Q: The target is a bacterial HicB family protein: MLEYKGYVGTVEPDEGAFIGRVVGLRDVITFEGETYREVEQAFRDSIDDYLAFCAERGEQPDRTFKGRIPLRLTPEVHRRAAARAEAEGLSLNQWIAKRIEAAVARP
The starting binder is an antibody Fv: VH: EVQLVESGGGLVKPGGSLRLSCAASGFRFSWFHMNWVRQAPGKGLEWVGRIGTKDLGYPTDYAAPVKGRFTISRDDSKNTLYLQMNSLKSEDTAVYYCTTRGAENGPYRGLGYWGQGTLVTVSS VL: QSVLTQPPSVSGAPGQRVTISCTGSSSNNIAGYTVYWYQQLPGTAPKLIIYGDKPFSSGVPDRFSASKSGPSASLAITGLQAEDEADYYCQSFDSSDDSKIVFGTGTKVTVL

Predicted starting complex, target first:
Amino acid sequence: MLEYKGYVGTVEPDEGAFIGRVVGLRDVITFEGETYREVEQAFRDSIDDYLAFCAERGEQPDRTFKGRIPLRLTPEVHRRAAARAEAEGLSLNQWIAKRIEAAVARP
Amino acid sequence: EVQLVESGGGLVKPGGSLRLSCAASGFRFSWFHMNWVRQAPGKGLEWVGRIGTKDLGYPTDYAAPVKGRFTISRDDSKNTLYLQMNSLKSEDTAVYYCTTRGAENGPYRGLGYWGQGTLVTVSS
Amino acid sequence: QSVLTQPPSVSGAPGQRVTISCTGSSSNNIAGYTVYWYQQLPGTAPKLIIYGDKPFSSGVPDRFSASKSGPSASLAITGLQAEDEADYYCQSFDSSDDSKIVFGTGTKVTVL
Repeated sequence: MLEYKGYVGTVEPDEGAFIGRVVGLRDVITFEGETYREVEQAFRDSIDDYLAFCAERGEQPDRTFKGRIPLRLTPEVHRRAAARAEAEGLSLNQWIAKRIEAAVARP
Repeated sequence: EVQLVESGGGLVKPGGSLRLSCAASGFRFSWFHMNWVRQAPGKGLEWVGRIGTKDLGYPTDYAAPVKGRFTISRDDSKNTLYLQMNSLKSEDTAVYYCTTRGAENGPYRGLGYWGQGTLVTVSS
Repeated sequence: QSVLTQPPSVSGAPGQRVTISCTGSSSNNIAGYTVYWYQQLPGTAPKLIIYGDKPFSSGVPDRFSASKSGPSASLAITGLQAEDEADYYCQSFDSSDDSKIVFGTGTKVTVL
């Protein structure tokens, strides 16, 4: 998972090379490279090109991830999460956010 | 190479239903929003609707004349886009194109790749 | 129904320059949005030729160019050739709901 200027990209192998895309946009941005280092650079270059394209034309670039997601839990998981949040002095939303932060921080 | 092949067009009476399919190949179908665009005989292009990608939750958007009557869906495991058309009217007569941005970097939300279309005729 | 306004037709002799305007309305202001241009040869699907001011691919002749100024965009064809005879459409987005695509009314280019 790649991150640059507030954009997130994913990379996958493709027949001895690498391809990728920026996630969560209505504007579609893809990139590729022969090596992982090259595809990382292609990711940054594609975002810089996109931002320059928008700026030169006075157009607003698309932005991703506003920090809001719909979440469905089983009633059992919902009850357990609510109980844990209360025990820690947190709202359910704060408790869930804290758990997700811990999960994405791990390699 | 990128290919989009529409099917399922034909003659249908007003009030009827029809399901169109679009088979996609040559690109990573699941990475791209997919659109339907139609063109009545001798007329201009009209956007029908779009379905987005899984990471956005497969959001759909429709043009006003078809909203509530048409449903766009996709099956990423089969690289196939669908258009379910219900309560068809004579003004729905058109060639229906499956279209998408495609694999090349640059056009962002432009419609870079188009199928050859399938004709839907709504007539009594 | 939101549309972008284009002239119904333009014509020119071989070698001449023709231009096609694409104008939004108060409800379809294109000033903050990328404009896309499509060529549709008779009996074929449309083909994307320009996004913003850039060619879609190296296969697009450099005699095609586009620009935008405020509420109006323009496609120019210089060195007009017989194979340029086609219908041309601009495309942008609904300014009140930019998830919706809006096409222009279309322009037939005739080579005299």
How does it sit?

A: The structures and outcomes discussed here are all computed, not observed. With each chain numbered sequentially, heavy-chain W31 lies on target strand residues E12, I19, G20, R21 and T30. Heavy-chain H33 and R109 and light-chain D98 meet the target loop around R26 and D27. Heavy-chain Y108 reaches from that loop to helix residues Y50 and F53, while the light chain contacts target F53, R57 and E59.

Q: Light-chain D53 forms a salt bridge with target R57, and S99 grazes target R26. How would D53E/S99D change engagement?

A: It is predicted to strengthen engagement, and this mutant becomes the baseline. D99 forms a salt bridge with target R26, while E53 only brushes R57. Heavy-chain R101 gains a hydrogen bond to the R26 backbone. A second acid beside that arginine plausibly helps, though neither change is tested alone.

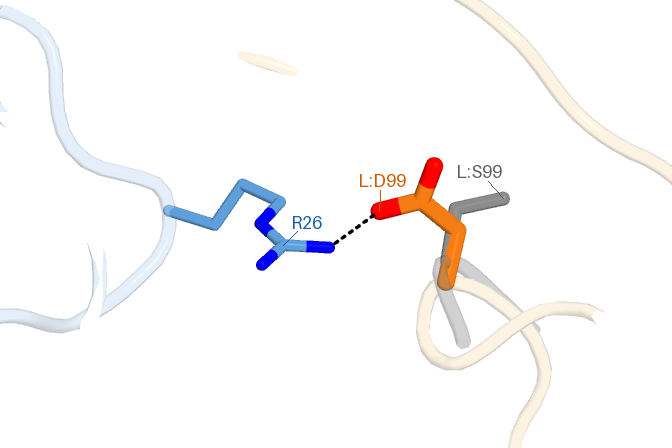
Light-chain S99D beside target R26, with the old side chain gray, the new one orange and the target blue. Throughout, dashed lines are the polar contacts of just the one model drawn; a bond that most other predictions lack is treated as absent in the text.

Q: Heavy-chain P107 skims target V28, and light-chain E53 skims target R57. Would you expect P107A/E53D to help?

A: No, it should hinder engagement. D53 recovers the salt bridge with R57, but light-chain K54 also sits near that like charge, and A107 has no stable contact. Losing proline's rigidity may loosen the loop, though either change could be responsible.

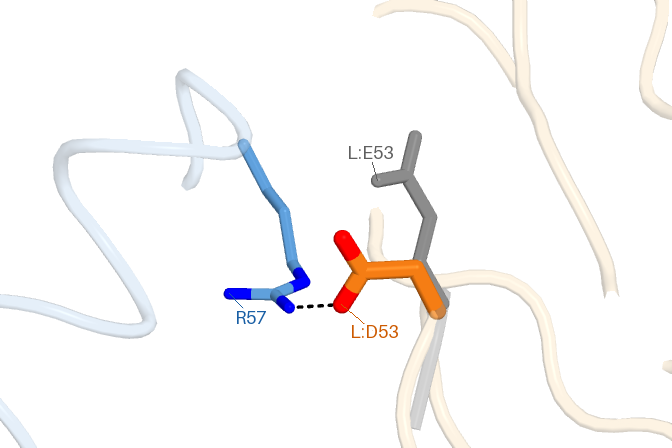
Light-chain E53D with target R57.

Q: Heavy-chain N105 hydrogen-bonds through its backbone to target T30. Heavy-chain R109 forms salt bridges with target D27 and E59 and bonds to the Q60 backbone. Does N105Y/R109H tend to improve or spoil binding?

A: It is predicted to spoil it badly, leaving no reliable pose. Histidine is shorter than arginine and mostly neutral, so it probably cannot bridge those acids. The bulkier tyrosine may also contribute.

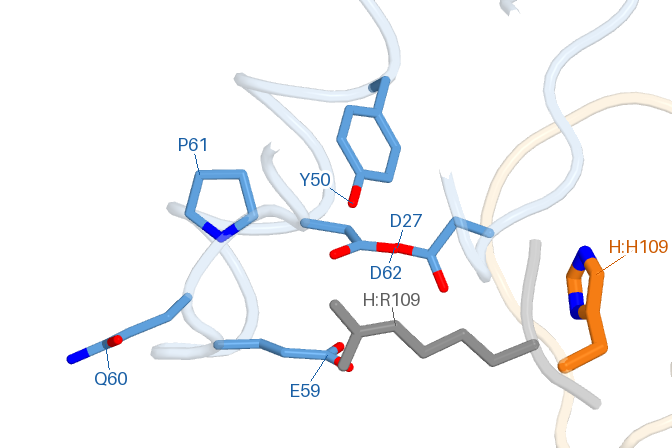
Heavy-chain R109H amid target residues including D27, E59 and Q60.

Q: Heavy-chain Y108 rests against target D27, I29, Y50 and F53 and pairs backbones with V28, while N105 bonds to target T30. True or false: heavy-chain N105T/Y108R would favor binding over the baseline.

A: False; the predictions strongly disfavor it. T105 touches target I29. R108 makes a backbone hydrogen bond to target D27, but loses the ring's packing and approaches the positive R26. Heavy-chain R109 also loses its bridge to D27. This largely hydrophobic patch probably suits a ring better than a charge.

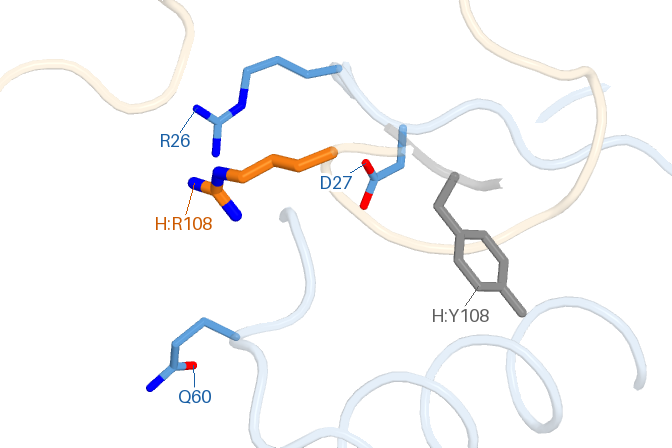
Heavy-chain Y108R with target R26, D27 and Q60, the old binder overlaid on the new pose.

Q: Light-chain Y33 and G52 make glancing contact with target E59 and R57, respectively. Explain what Y33F/G52I does to binding.

A: It impairs predicted binding. Neither new residue holds a contact, and heavy-chain Y108 and R101 lose their respective links to target D27 and R26. A branched side chain replacing glycine may disturb the fit, but the changes cannot be separated.

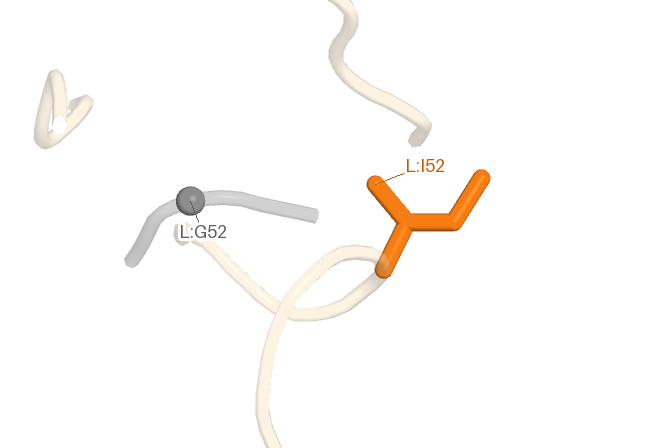
Light-chain G52I, the old binder overlaid on the new pose, with no target residue close enough to draw.

Q: Light-chain D98 forms a salt bridge with target R26. How would D98G change engagement?

A: It weakens modelled engagement. Glycine hardly reaches R26, and although light-chain D99 now nestles against the arginine, that apparently does not compensate. R26 seems to prefer both acids.

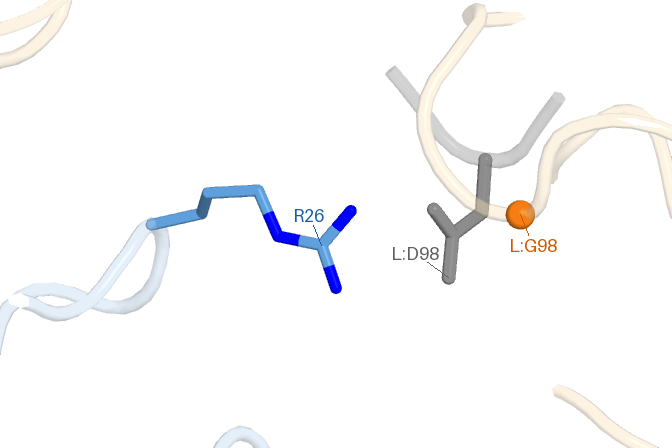
Light-chain D98G with target R26.

Q: Heavy-chain W31 covers target I19, G20, R21 and T30, and light-chain E53 just reaches target R57. Would you expect W31D/E53Y to help?

A: No, it should hinder engagement severely, and no dependable pose emerges. A small, charged aspartate is unlikely to replace a broad ring lying across the strands, though the tyrosine's share is unknown.

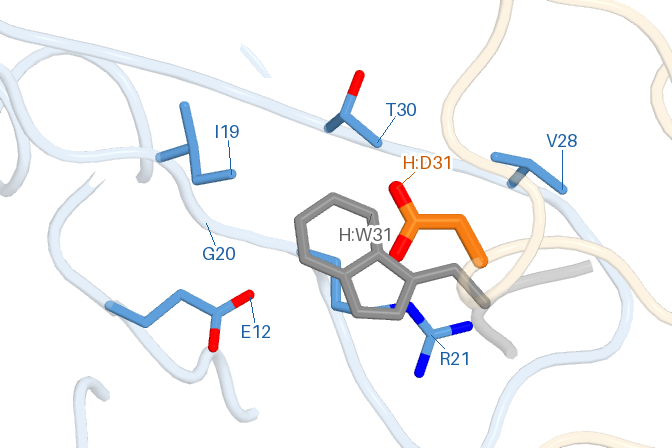
Heavy-chain W31D with target residues including I19, G20, R21 and T30.

Q: Heavy-chain G102 grazes target V28, and Y108 spans target D27, I29, Y50 and F53. Does G102S/Y108D improve or spoil binding?

A: It is expected to spoil it. Neither new residue keeps a steady contact, and the backbone pairing with target V28 disappears. Aspartate probably fits poorly beside hydrophobic residues and the acidic D27, although the serine could matter too.

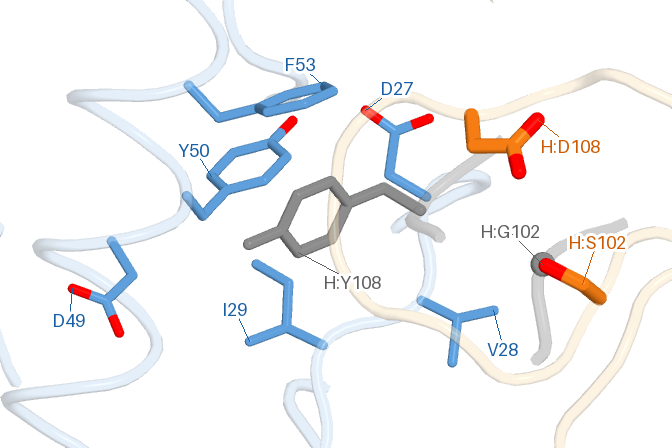
Heavy-chain Y108D and G102S with target residues including D27, V28, I29, Y50 and F53.

Q: Light-chain Y51, a framework residue, leans on target F53. True or false: Y51R would favor binding.

A: False; predicted binding falls sharply. R51 finds no lasting partner, and heavy-chain contacts with target R26 and D27 shift as well. The loss of ring-against-ring packing is a likely cause, perhaps compounded by placing a positive charge near target R57.

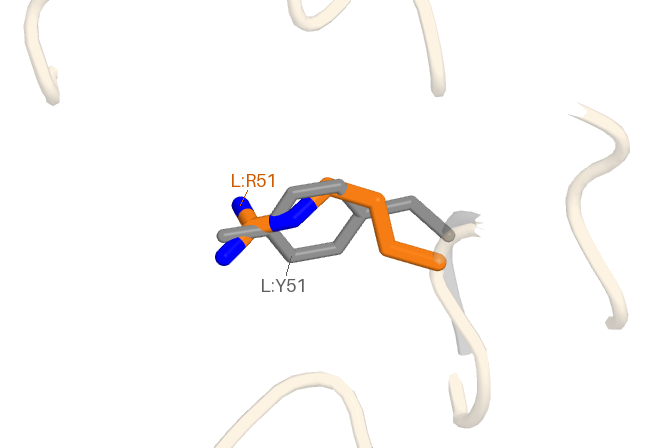
Light-chain Y51R, the old binder overlaid on the new pose, with no target residue near enough to show.

Q: Heavy-chain W31 lies across target I19, G20, R21 and T30. Explain what W31E alone does.

A: It greatly impairs predicted binding, and the model finds no trustworthy pose. Both acids tried here fare badly despite the nearby target R21, suggesting that this site needs tryptophan's flat surface more than an opposite charge.

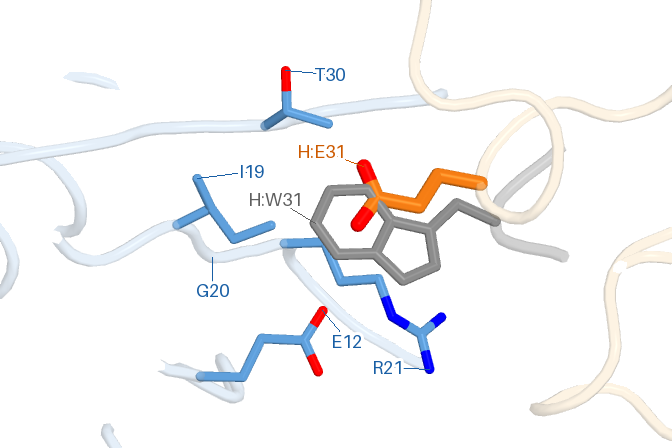
Heavy-chain W31E with target E12, I19, G20, R21 and T30.

Q: Light-chain Y33 only brushes target E59. How would Y33K change engagement?

A: It is predicted to strengthen engagement, and this mutant becomes the baseline. K33 makes no steady contact, so the contacts do not explain the gain. Longer-range attraction to the acidic E59 is one possibility.

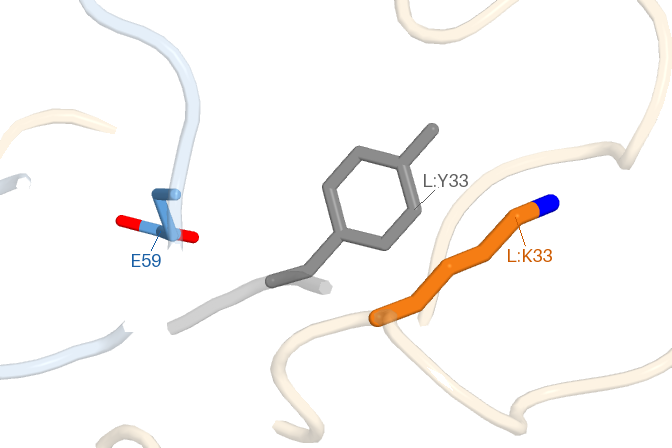
Light-chain Y33K with target E59.

Q: In this baseline, heavy-chain N105 skims target T30, and Y108 presses on target D27, V28, I29, Y50 and F53. Would you expect N105G/Y108G to help?

A: No, it should greatly hinder engagement. G105 has no stable contact, and G108 barely reaches D27. Two glycines probably leave the patch uncovered and the loop floppier. Every mutant replacing Y108 fares worse, though each carries a second change.

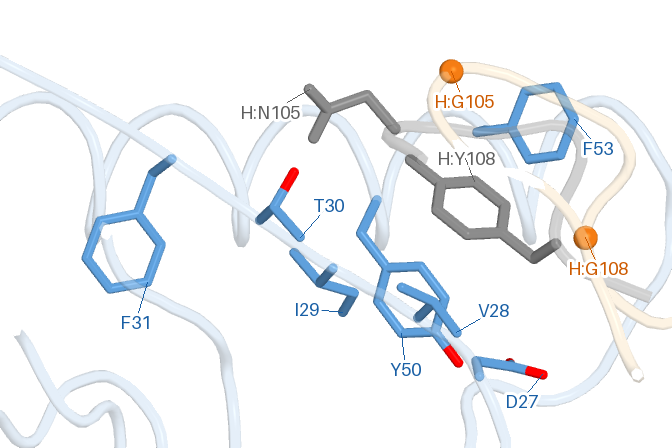
Heavy-chain Y108G and N105G with target residues including D27, I29, T30, Y50 and F53.

Q: Heavy-chain H33 sits against target R26, and light-chain G52 grazes target R57. Does H33L/G52T improve or spoil binding?

A: The predictions say it spoils it. L33 still touches R26 and T52 still grazes R57, but heavy-chain R101 loses its packing and backbone hydrogen bond with R26. That rearrangement may account for the decline.

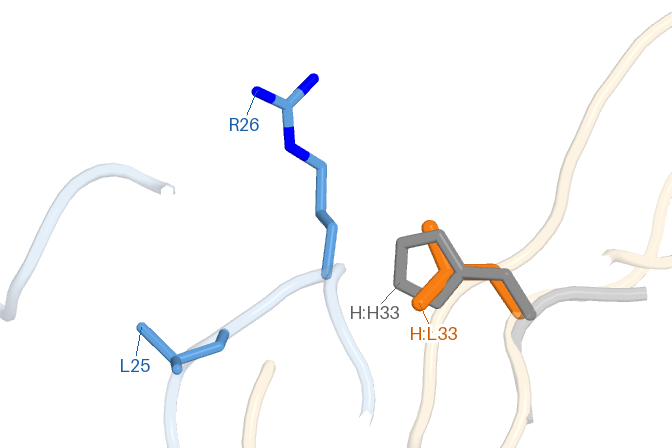
Heavy-chain H33L with target L25 and R26.

Q: Heavy-chain H33 again starts against target R26. True or false: H33L by itself would favor binding.

A: False; it is computed to disfavor binding heavily. Leucine keeps the contact, but heavy-chain R101 again leaves target R26 for V28. Histidine's flat, polar ring may organize this site in a way leucine cannot. Light-chain G52T may have softened the previous loss, though the contacts do not show how.

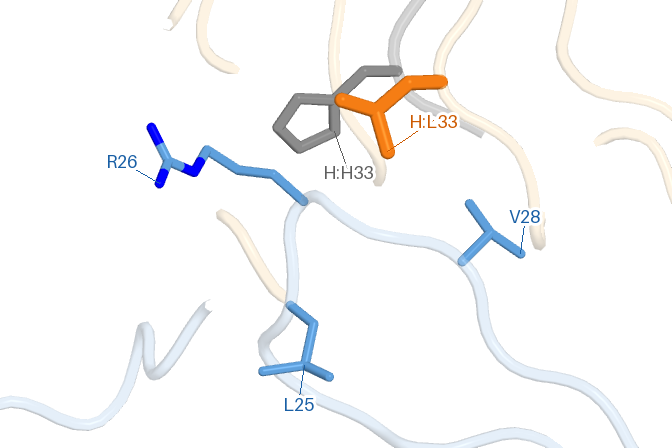
Heavy-chain H33L with target L25, R26 and V28.

Q: Light-chain F56 has no consistent target contact. Explain what F56P does to binding.

A: It impairs predicted binding. Proline makes no steady contact either, so the contacts offer no explanation. It might distort the loop carrying light-chain K54.

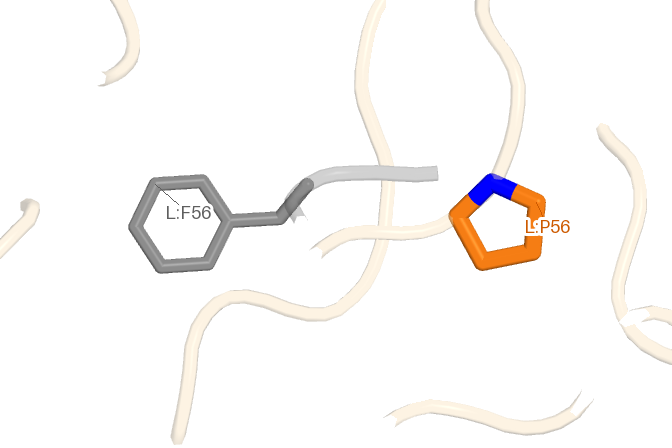
Light-chain F56P, the old binder overlaid on the new pose, with no target residue within drawing range.

Q: Which design comes out best?

A: The one carrying light-chain Y33K/D53E/S99D, predicted to be far better than the start, with moderate confidence in its interface: VH: EVQLVESGGGLVKPGGSLRLSCAASGFRFSWFHMNWVRQAPGKGLEWVGRIGTKDLGYPTDYAAPVKGRFTISRDDSKNTLYLQMNSLKSEDTAVYYCTTRGAENGPYRGLGYWGQGTLVTVSS VL: QSVLTQPPSVSGAPGQRVTISCTGSSSNNIAGKTVYWYQQLPGTAPKLIIYGEKPFSSGVPDRFSASKSGPSASLAITGLQAEDEADYYCQSFDSSDDDKIVFGTGTKVTVL

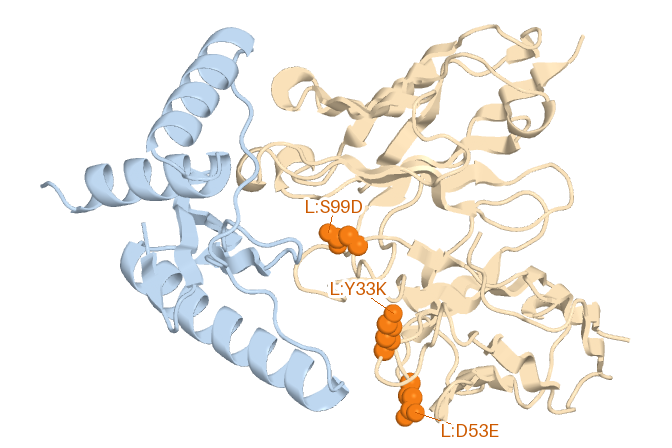
The final complex, with the target pale blue, the binder pale orange and side chains that differ from the start as orange spheres.

Q: What does this target want from a binder?

A: The predictions favor aromatic side chains at three places: heavy-chain W31 across the strands around target I19 and G20, heavy-chain Y108 against target I29, Y50 and F53, and light-chain Y51 on target F53. Around target R26 they favor heavy-chain H33 and the paired light-chain acids D98 and D99, with heavy-chain R101 and R109 balancing target D27. Lysine is preferred to tyrosine at light-chain 33, for unclear reasons.

They disfavor exchanging those three aromatics for charged residues, removing light-chain D98, and putting leucine at heavy-chain 33 or proline at light-chain 56. Shortening heavy-chain R109 or replacing Y108 with glycine also looks risky, though that evidence comes only from paired changes.